Side-chain substitutions in a minibinder against a YueH-like protein

The starting design is a 68-residue minibinder, modelled with its strands and loops lying against the strands and a short helical stretch of a YueH-like protein from Bacillaceae. All structures and binding effects described here are computed, not measured.

Target sequence: MKIRMANIDYEGRKVGQVYLHENKKEETTLIAIPDLEWSTVVSYEEEIEEMKMRVFASLKERTNEEVGREMTAKINYWVREM

Starting design: QSTVITEKNAKLSEKLIKKLAELAKKGEAIVGQSNDKYFVLFQDDNGQYFLLFISKEQFEELIKRIEQ

This is the structural model for those sequences.
Amino acid sequence: MKIRMANIDYEGRKVGQVYLHENKKEETTLIAIPDLEWSTVVSYEEEIEEMKMRVFASLKERTNEEVGREMTAKINYWVREM
Amino acid sequence: QSTVITEKNAKLSEKLIKKLAELAKKGEAIVGQSNDKYFVLFQDDNGQYFLLFISKEQFEELIKRIEQ
């Protein structure tokens, strides 16, 4: 389990902790953001742009377009560094 | 496709608290706090992920057991 710090401002507070858990046997990664009460599972086999579009749409609905865009970019970066 | 079961006001049984403390000692569960939220993040024996938000009292019980 890995922790990354997003440090994104949302509703007057910082969204900080992002948890990533890779399951190599299933070829998936869990991503959880407790401050947003949000999580998803991304598959190794998902195409990068499809993953980004799906994650962005979900985060945008949870928050807003600007946070959604910034958080999705950070998630993509962290998923790829694994 | 895997999903994550989320519950905003979870009530943890004594049995589950003991299991979560053992998993956390092994680094297989997260017992955490972020801002005003207390939570547990773990995967059960079937591979199902849970993100459970708990009371401060249950969080403190878990920490105490982990530190034993």
């Amino acid at each position: 389990m890995k922790i990354r710090m997003a440090n994104i401002d949302y509703e007057g507070r910082k969204v900080g902790q992002v948890y990533l858990h890779e399951n190599k046997k299933e070829e998936t990664t869990l991503i959880a953001i407790p401050d947003l009460e949000w999580s998803t599972v991304v598959s190794y086999e998902e195409e990068i742009e499809e993953m980004k579009m799906r994650v962005f749409a979900s985060l945008k609905e949870r928050t807003n377009e600007e946070v959604g865009r910034e958080m999705t970019a950070k998630i993509n970066y962290w998923v790829r560094e694994m | 496709q895997s999903t994550v079961i989320t519950e905003k006001n979870a009530k943890l049984s004594e049995k589950l608290i003991k299991k979560l403390a053992e998993l956390a000692k092994k680094g297989e569960a997260i017992v955490g706090q972020s801002n005003d939220k207390y939570f547990v993040l773990f995967q059960d024996d079937n591979g199902q992920y849970f993100l459970l938000f708990i009371s401060k009292e249950q969080f403190e019980e878990l920490i105490k057991r982990i530190e034993q």

The binder's Ile30, Phe39, Leu41, Tyr49 and Phe53 cover a largely nonpolar surface that includes target Met1, Tyr19, Leu30, Ala32 and Pro34. Nearby, polar and basic binder side chains meet the target's acidic Asp35 and Glu37. Each round makes one substitution in the binder's parent sequence, meaning the best design so far, and is judged against that parent.

Problem 1. What happens on changing Leu41 to Phe in the binder's third strand?

Solution. Predicted binding is weaker. Leucine nestles among target Met1, Tyr19, Leu30 and Ala32, whereas the phenylalanine variant cannot be placed reliably on the target. The ring may be too bulky for this space.

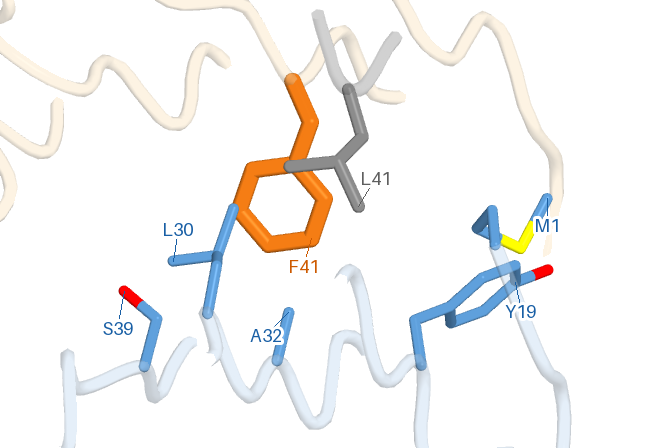
Leu41 to Phe, with the old side chain gray, the new one orange, and target Met1, Tyr19, Leu30 and Ala32 blue. Throughout, dashed lines are the polar contacts of just the one model drawn; the text counts only contacts that most of the models share.

Problem 2. How does Ser2 to Asn, in the binder's opening loop, fare?

Solution. The prediction is essentially unchanged, so the parent stays. Serine rests against target Val41 and asparagine only grazes it, suggesting that this contact matters little.

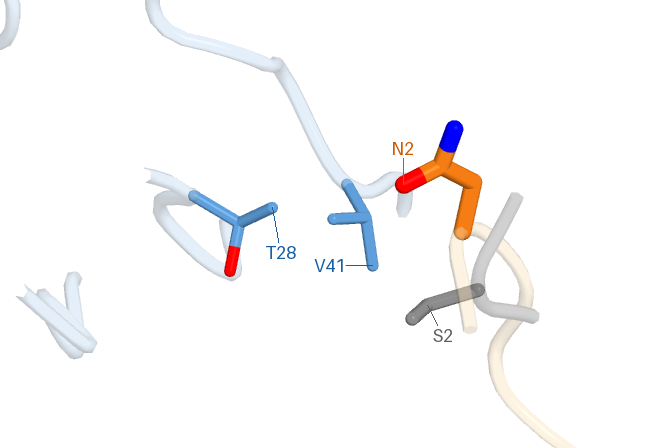
Ser2 to Asn, with target Thr28 and Val41.

Problem 3. What is the effect of Ser34 to Asp in the second strand?

Solution. The predicted effect is negative. Serine hydrogen-bonds to target Asp35, but with aspartate no dependable binding arrangement emerges. Repulsion between neighboring negative charges is a plausible cause.

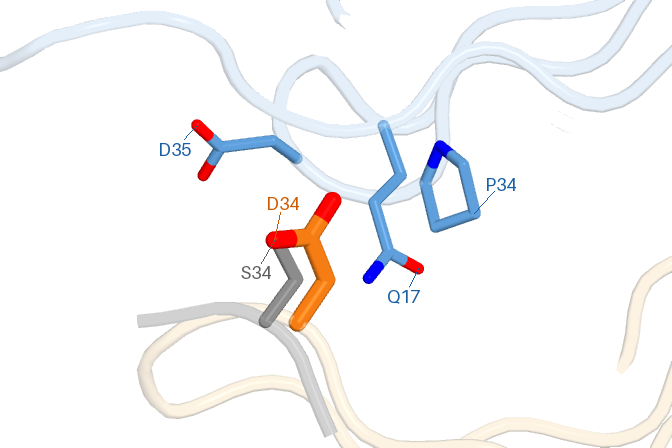
Ser34 to Asp, with target Gln17, Pro34 and Asp35.

Problem 4. Does Ile30 to Leu, in the same strand, make a difference?

Solution. The variant is a poorer predicted binder. Isoleucine lies against target Met1 and Tyr19, while leucine leaves the binder's placement uncertain. The residues are equal in size, so isoleucine's branching near the backbone, which suits strands, probably matters.

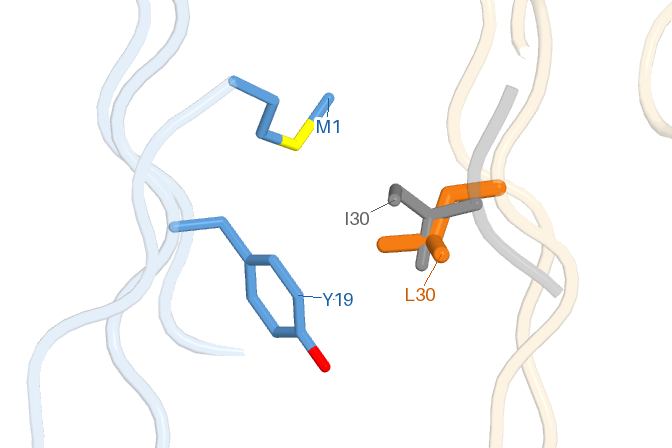
Ile30 to Leu, with target Met1 and Tyr19.

Problem 5. What follows when Ser2 to Lys puts a positive charge in the opening loop?

Solution. Predicted binding holds level, and serine stays. Like asparagine, lysine only brushes target Val41, and its charge finds no steady partner.

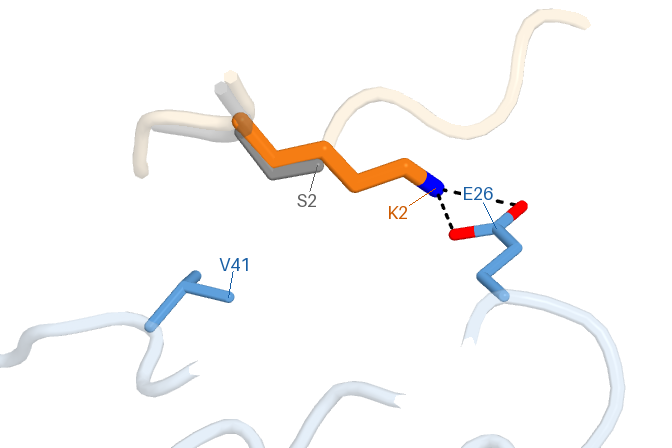
Ser2 to Lys, with target Glu26 and Val41.

Problem 6. How does the calculation treat Thr6 to Asn in the first strand?

Solution. The predicted effect is neutral, and the substitution is not kept. Threonine scarcely reaches target Ser39, while asparagine hydrogen-bonds to the backbone of target Glu37. Binder Gln43 also gains a hydrogen bond to target Asn23, and binder Tyr49 meets target Val41. Added contacts do not guarantee a better prediction.

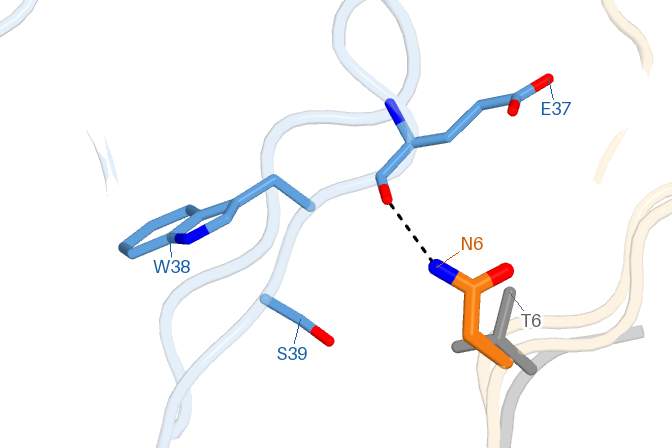
Thr6 to Asn, with target Glu37, Trp38 and Ser39.

Problem 7. What comes of Gln33 to Thr in the second strand?

Solution. The modelled interface improves, and Thr33 enters the parent sequence. Either residue only skims target Gln17, but binder Asn35 gains a hydrogen bond to the backbone of target Lys14. Threonine favors strands and may help position the adjoining loop.

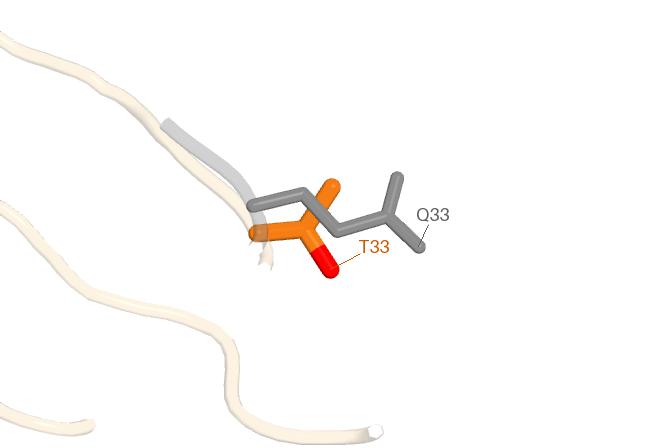
Gln33 to Thr, with no target residue close enough to draw.

Problem 8. This round changes Gln48 to Glu in the fourth strand. What results?

Solution. The calculation disfavors it. Neither side chain keeps a steady hold on the target, so the contacts do not explain the result.

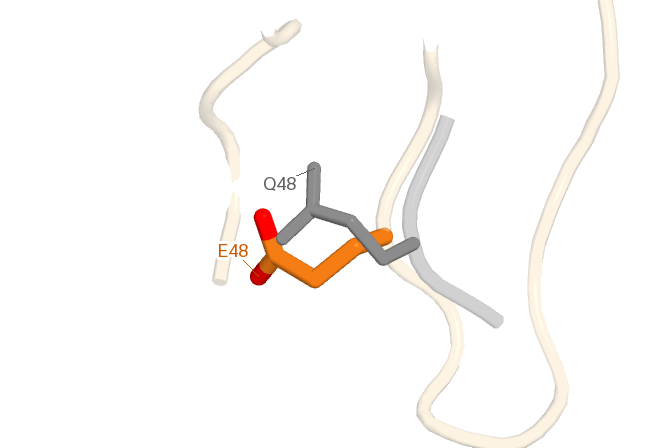
Gln48 to Glu, with no target residue near enough to show.

Problem 9. What does Thr6 to Gln do in the first strand?

Solution. Predicted binding is much stronger, and Gln6 is carried forward. Where threonine hardly met target Ser39, glutamine hydrogen-bonds to it and to the backbone of target Glu37. Binder Asn35 also gains packing and a backbone hydrogen bond with target Arg13. Glutamine's extra length probably spans a gap that asparagine cannot, although asparagine was tested in an earlier parent.

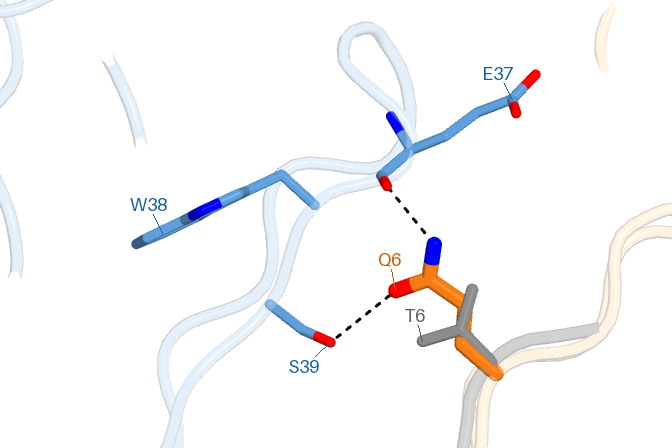
Thr6 to Gln, with target Glu37, Trp38 and Ser39.

Problem 10. Thr33 to Gln restores the original second-strand residue. How does it fare alongside Gln6?

Solution. The modelled interface deteriorates, so Thr33 stays. Contact with target Gln17 remains marginal, but binder Asn35 loses its backbone hydrogen bond to target Arg13. This again suggests that threonine acts through the neighboring loop.

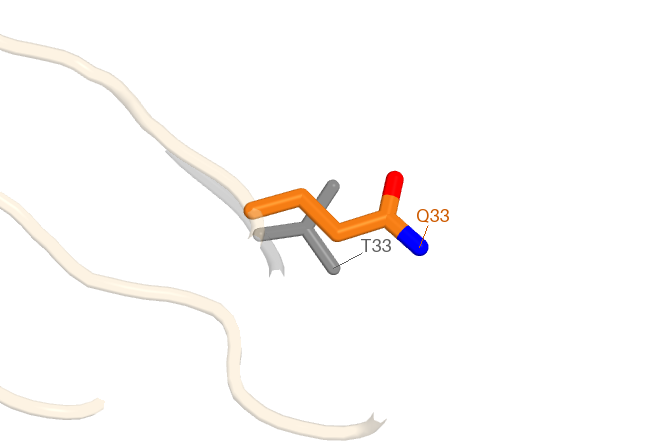
Thr33 to Gln, with no target residue within drawing range.

Problem 11. What happens with Leu51 to Phe in the fourth strand?

Solution. The variant is a better predicted binder and becomes the parent sequence. Leucine only grazes target Ala32, Pro34, Trp38 and Ser39, whereas phenylalanine presses against target Ala32, Ile33, Pro34 and Ser39. Binder Thr33 also gains a backbone hydrogen bond to target Gln17. The ring appears to fill space that leucine leaves open.

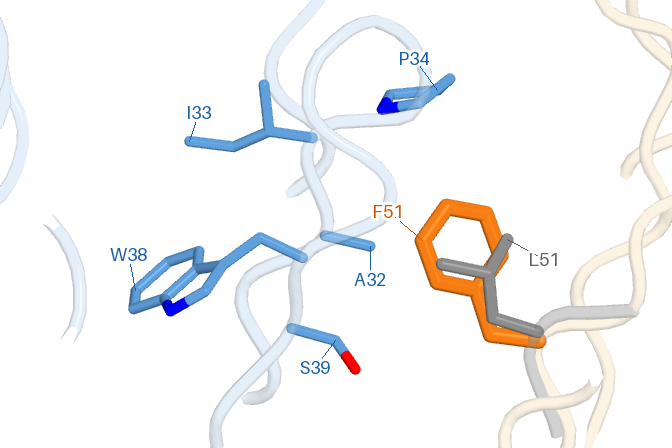
Leu51 to Phe, with target Ala32, Ile33, Pro34, Trp38 and Ser39.

Problem 12. How does Phe39 to Ile, in the third strand, affect the design?

Solution. Predicted binding is much weaker. Isoleucine still meets target Tyr19 and Pro34, but binder Thr33 loses its bond to target Gln17, and binder Lys37 no longer lies against target Asp35 and Glu37. New contacts elsewhere with target His21 and Glu37 do not compensate. Losing the flat ring may shift how the binder sits.

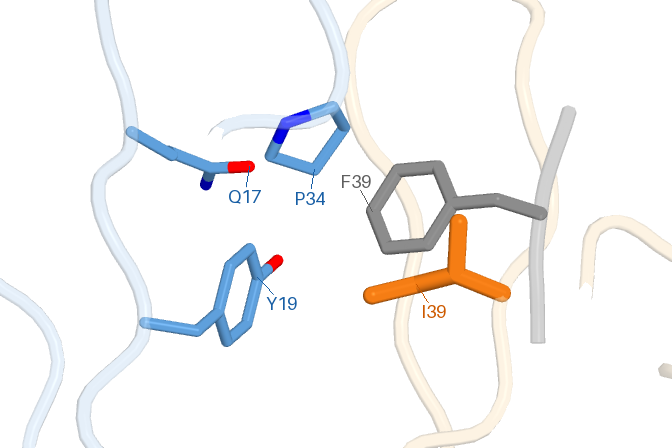
Phe39 to Ile, with target Gln17, Tyr19 and Pro34.

Problem 13. What is the effect of Lys64 to Arg in the second helix?

Solution. The calculation shows no clear preference, and lysine stays. Both residues are positive, and neither engages the target consistently.

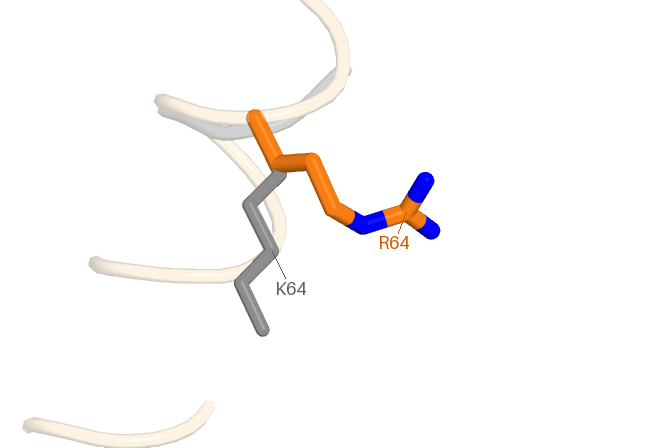
Lys64 to Arg, with no target residue close enough to appear.

Problem 14. This round changes Thr3 to Ser in the opening loop. What follows?

Solution. Predicted binding is about the same, leaving the parent in place. Threonine's faint contact with target Val41 disappears, apparently at little cost.

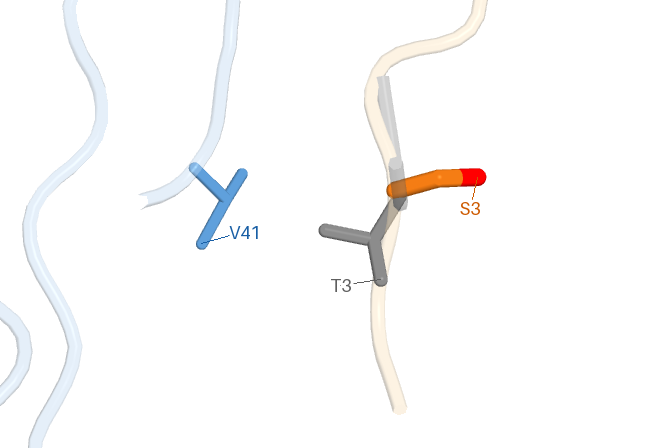
Thr3 to Ser, with target Val41.

Problem 15. What comes of enlarging a third-strand ring, Phe39 to Trp?

Solution. The predicted effect is negative. Tryptophan keeps the packing with target Tyr19 and Pro34 and reaches target Gln17, but binder Thr33 loses its backbone bond to that same residue. The larger ring may crowd the neighboring strand.

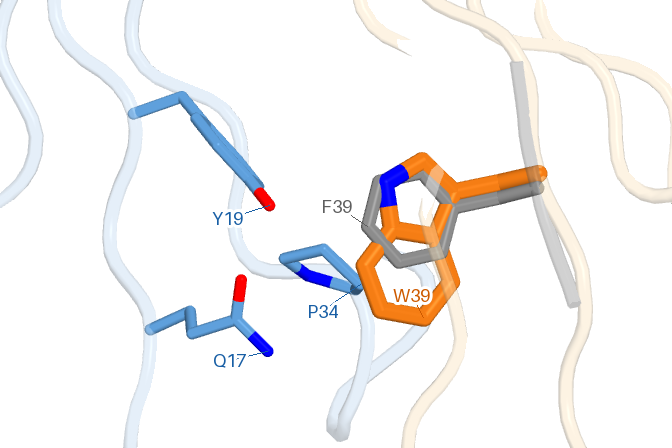
Phe39 to Trp, with target Gln17, Tyr19 and Pro34.

Problem 16. How does Phe51 to His, in the fourth strand, fare?

Solution. The modelled interface deteriorates sharply. Histidine retains packing with target Ala32, Pro34 and Ser39 and hydrogen-bonds to Ser39, but loses target Ile33. Despite new polar contacts elsewhere, binder Thr33 and Tyr49 lose their hydrogen bonds to target Gln17 and His21, and binder Leu41 parts from target Met1. A smaller, more polar ring probably suits this mostly nonpolar patch poorly.

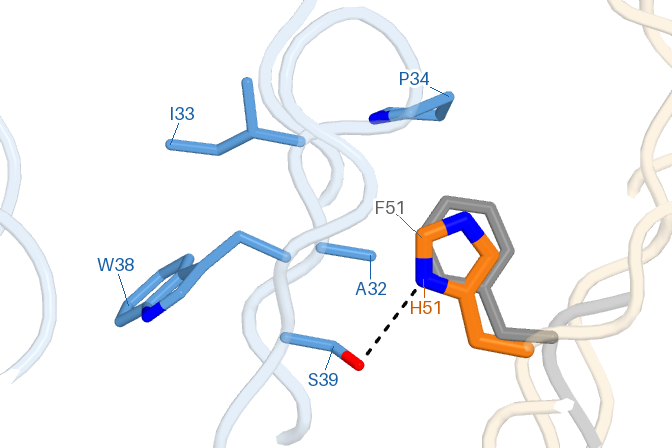
Phe51 to His, with target Ala32, Ile33, Pro34, Trp38 and Ser39.

Problem 17. What happens when Phe39 to Glu puts a negative charge in the third strand?

Solution. The calculation disfavors it. Glutamate still lies against target Tyr19 and Pro34 and adds a hydrogen bond to Tyr19. Other contacts form with target His21 and Glu37, but binder Lys37 and Leu41 lose packing with target Asp35 and Met1, respectively, and binder Tyr49 loses its bond to target His21. Together with isoleucine and tryptophan, this suggests that phenylalanine's particular size and shape seat the surrounding interface.

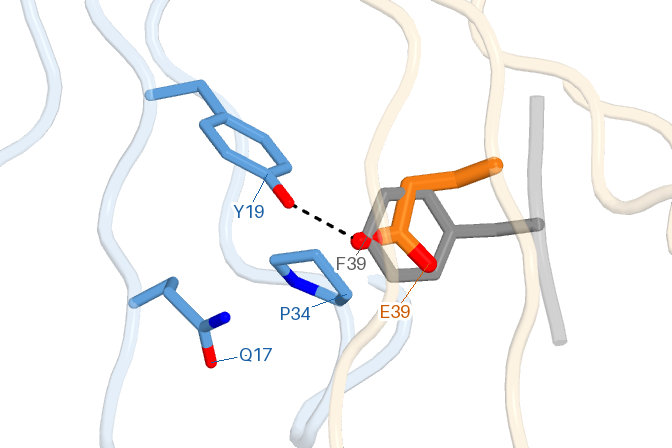
Phe39 to Glu, with target Gln17, Tyr19 and Pro34.

The best design overall combines Thr6 to Gln, Gln33 to Thr and Leu51 to Phe. It is a far better predicted binder than the starting design, and its interface is modelled with confidence.

Final design: QSTVIQEKNAKLSEKLIKKLAELAKKGEAIVGTSNDKYFVLFQDDNGQYFFLFISKEQFEELIKRIEQ

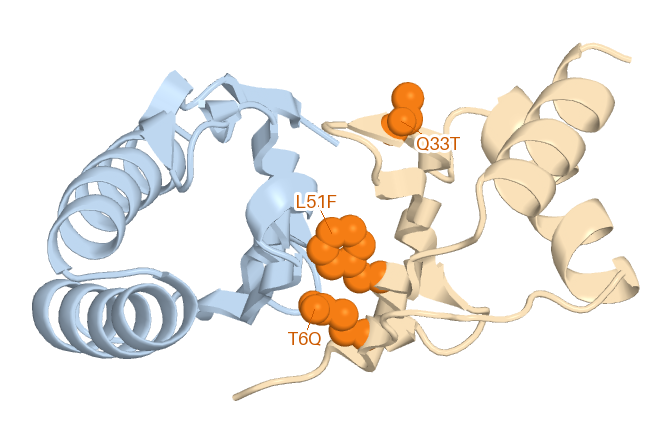
The final complex, with the target pale blue, the binder pale orange, and side chains that differ from the start as orange spheres.

Against this target, the predictions favor a closely fitted nonpolar center: binder Phe39 on target Tyr19 and Pro34, binder Phe51 on target Ala32, Ile33 and Pro34, and binder Ile30 and Leu41 around target Met1 and Tyr19. Binder Tyr49 and Phe53 extend this surface, and binder Asp36 and Lys37 form salt bridges with target Arg13 and Glu37, though no round tests those positions.

Around that center, they favor binder Gln6, long enough to reach target Ser39 and the Glu37 backbone, a strand-favoring threonine at binder position 33, and a small, neutral hydrogen-bond donor at position 34 facing target Asp35. Binder positions 2, 3 and 64 are indifferent to the substitutions tried. The predictions argue against leucine at 30, acids at 34 or 48, a bulky ring at 41, histidine at 51, and isoleucine, tryptophan or glutamate at 39, even when a replacement adds contacts of its own.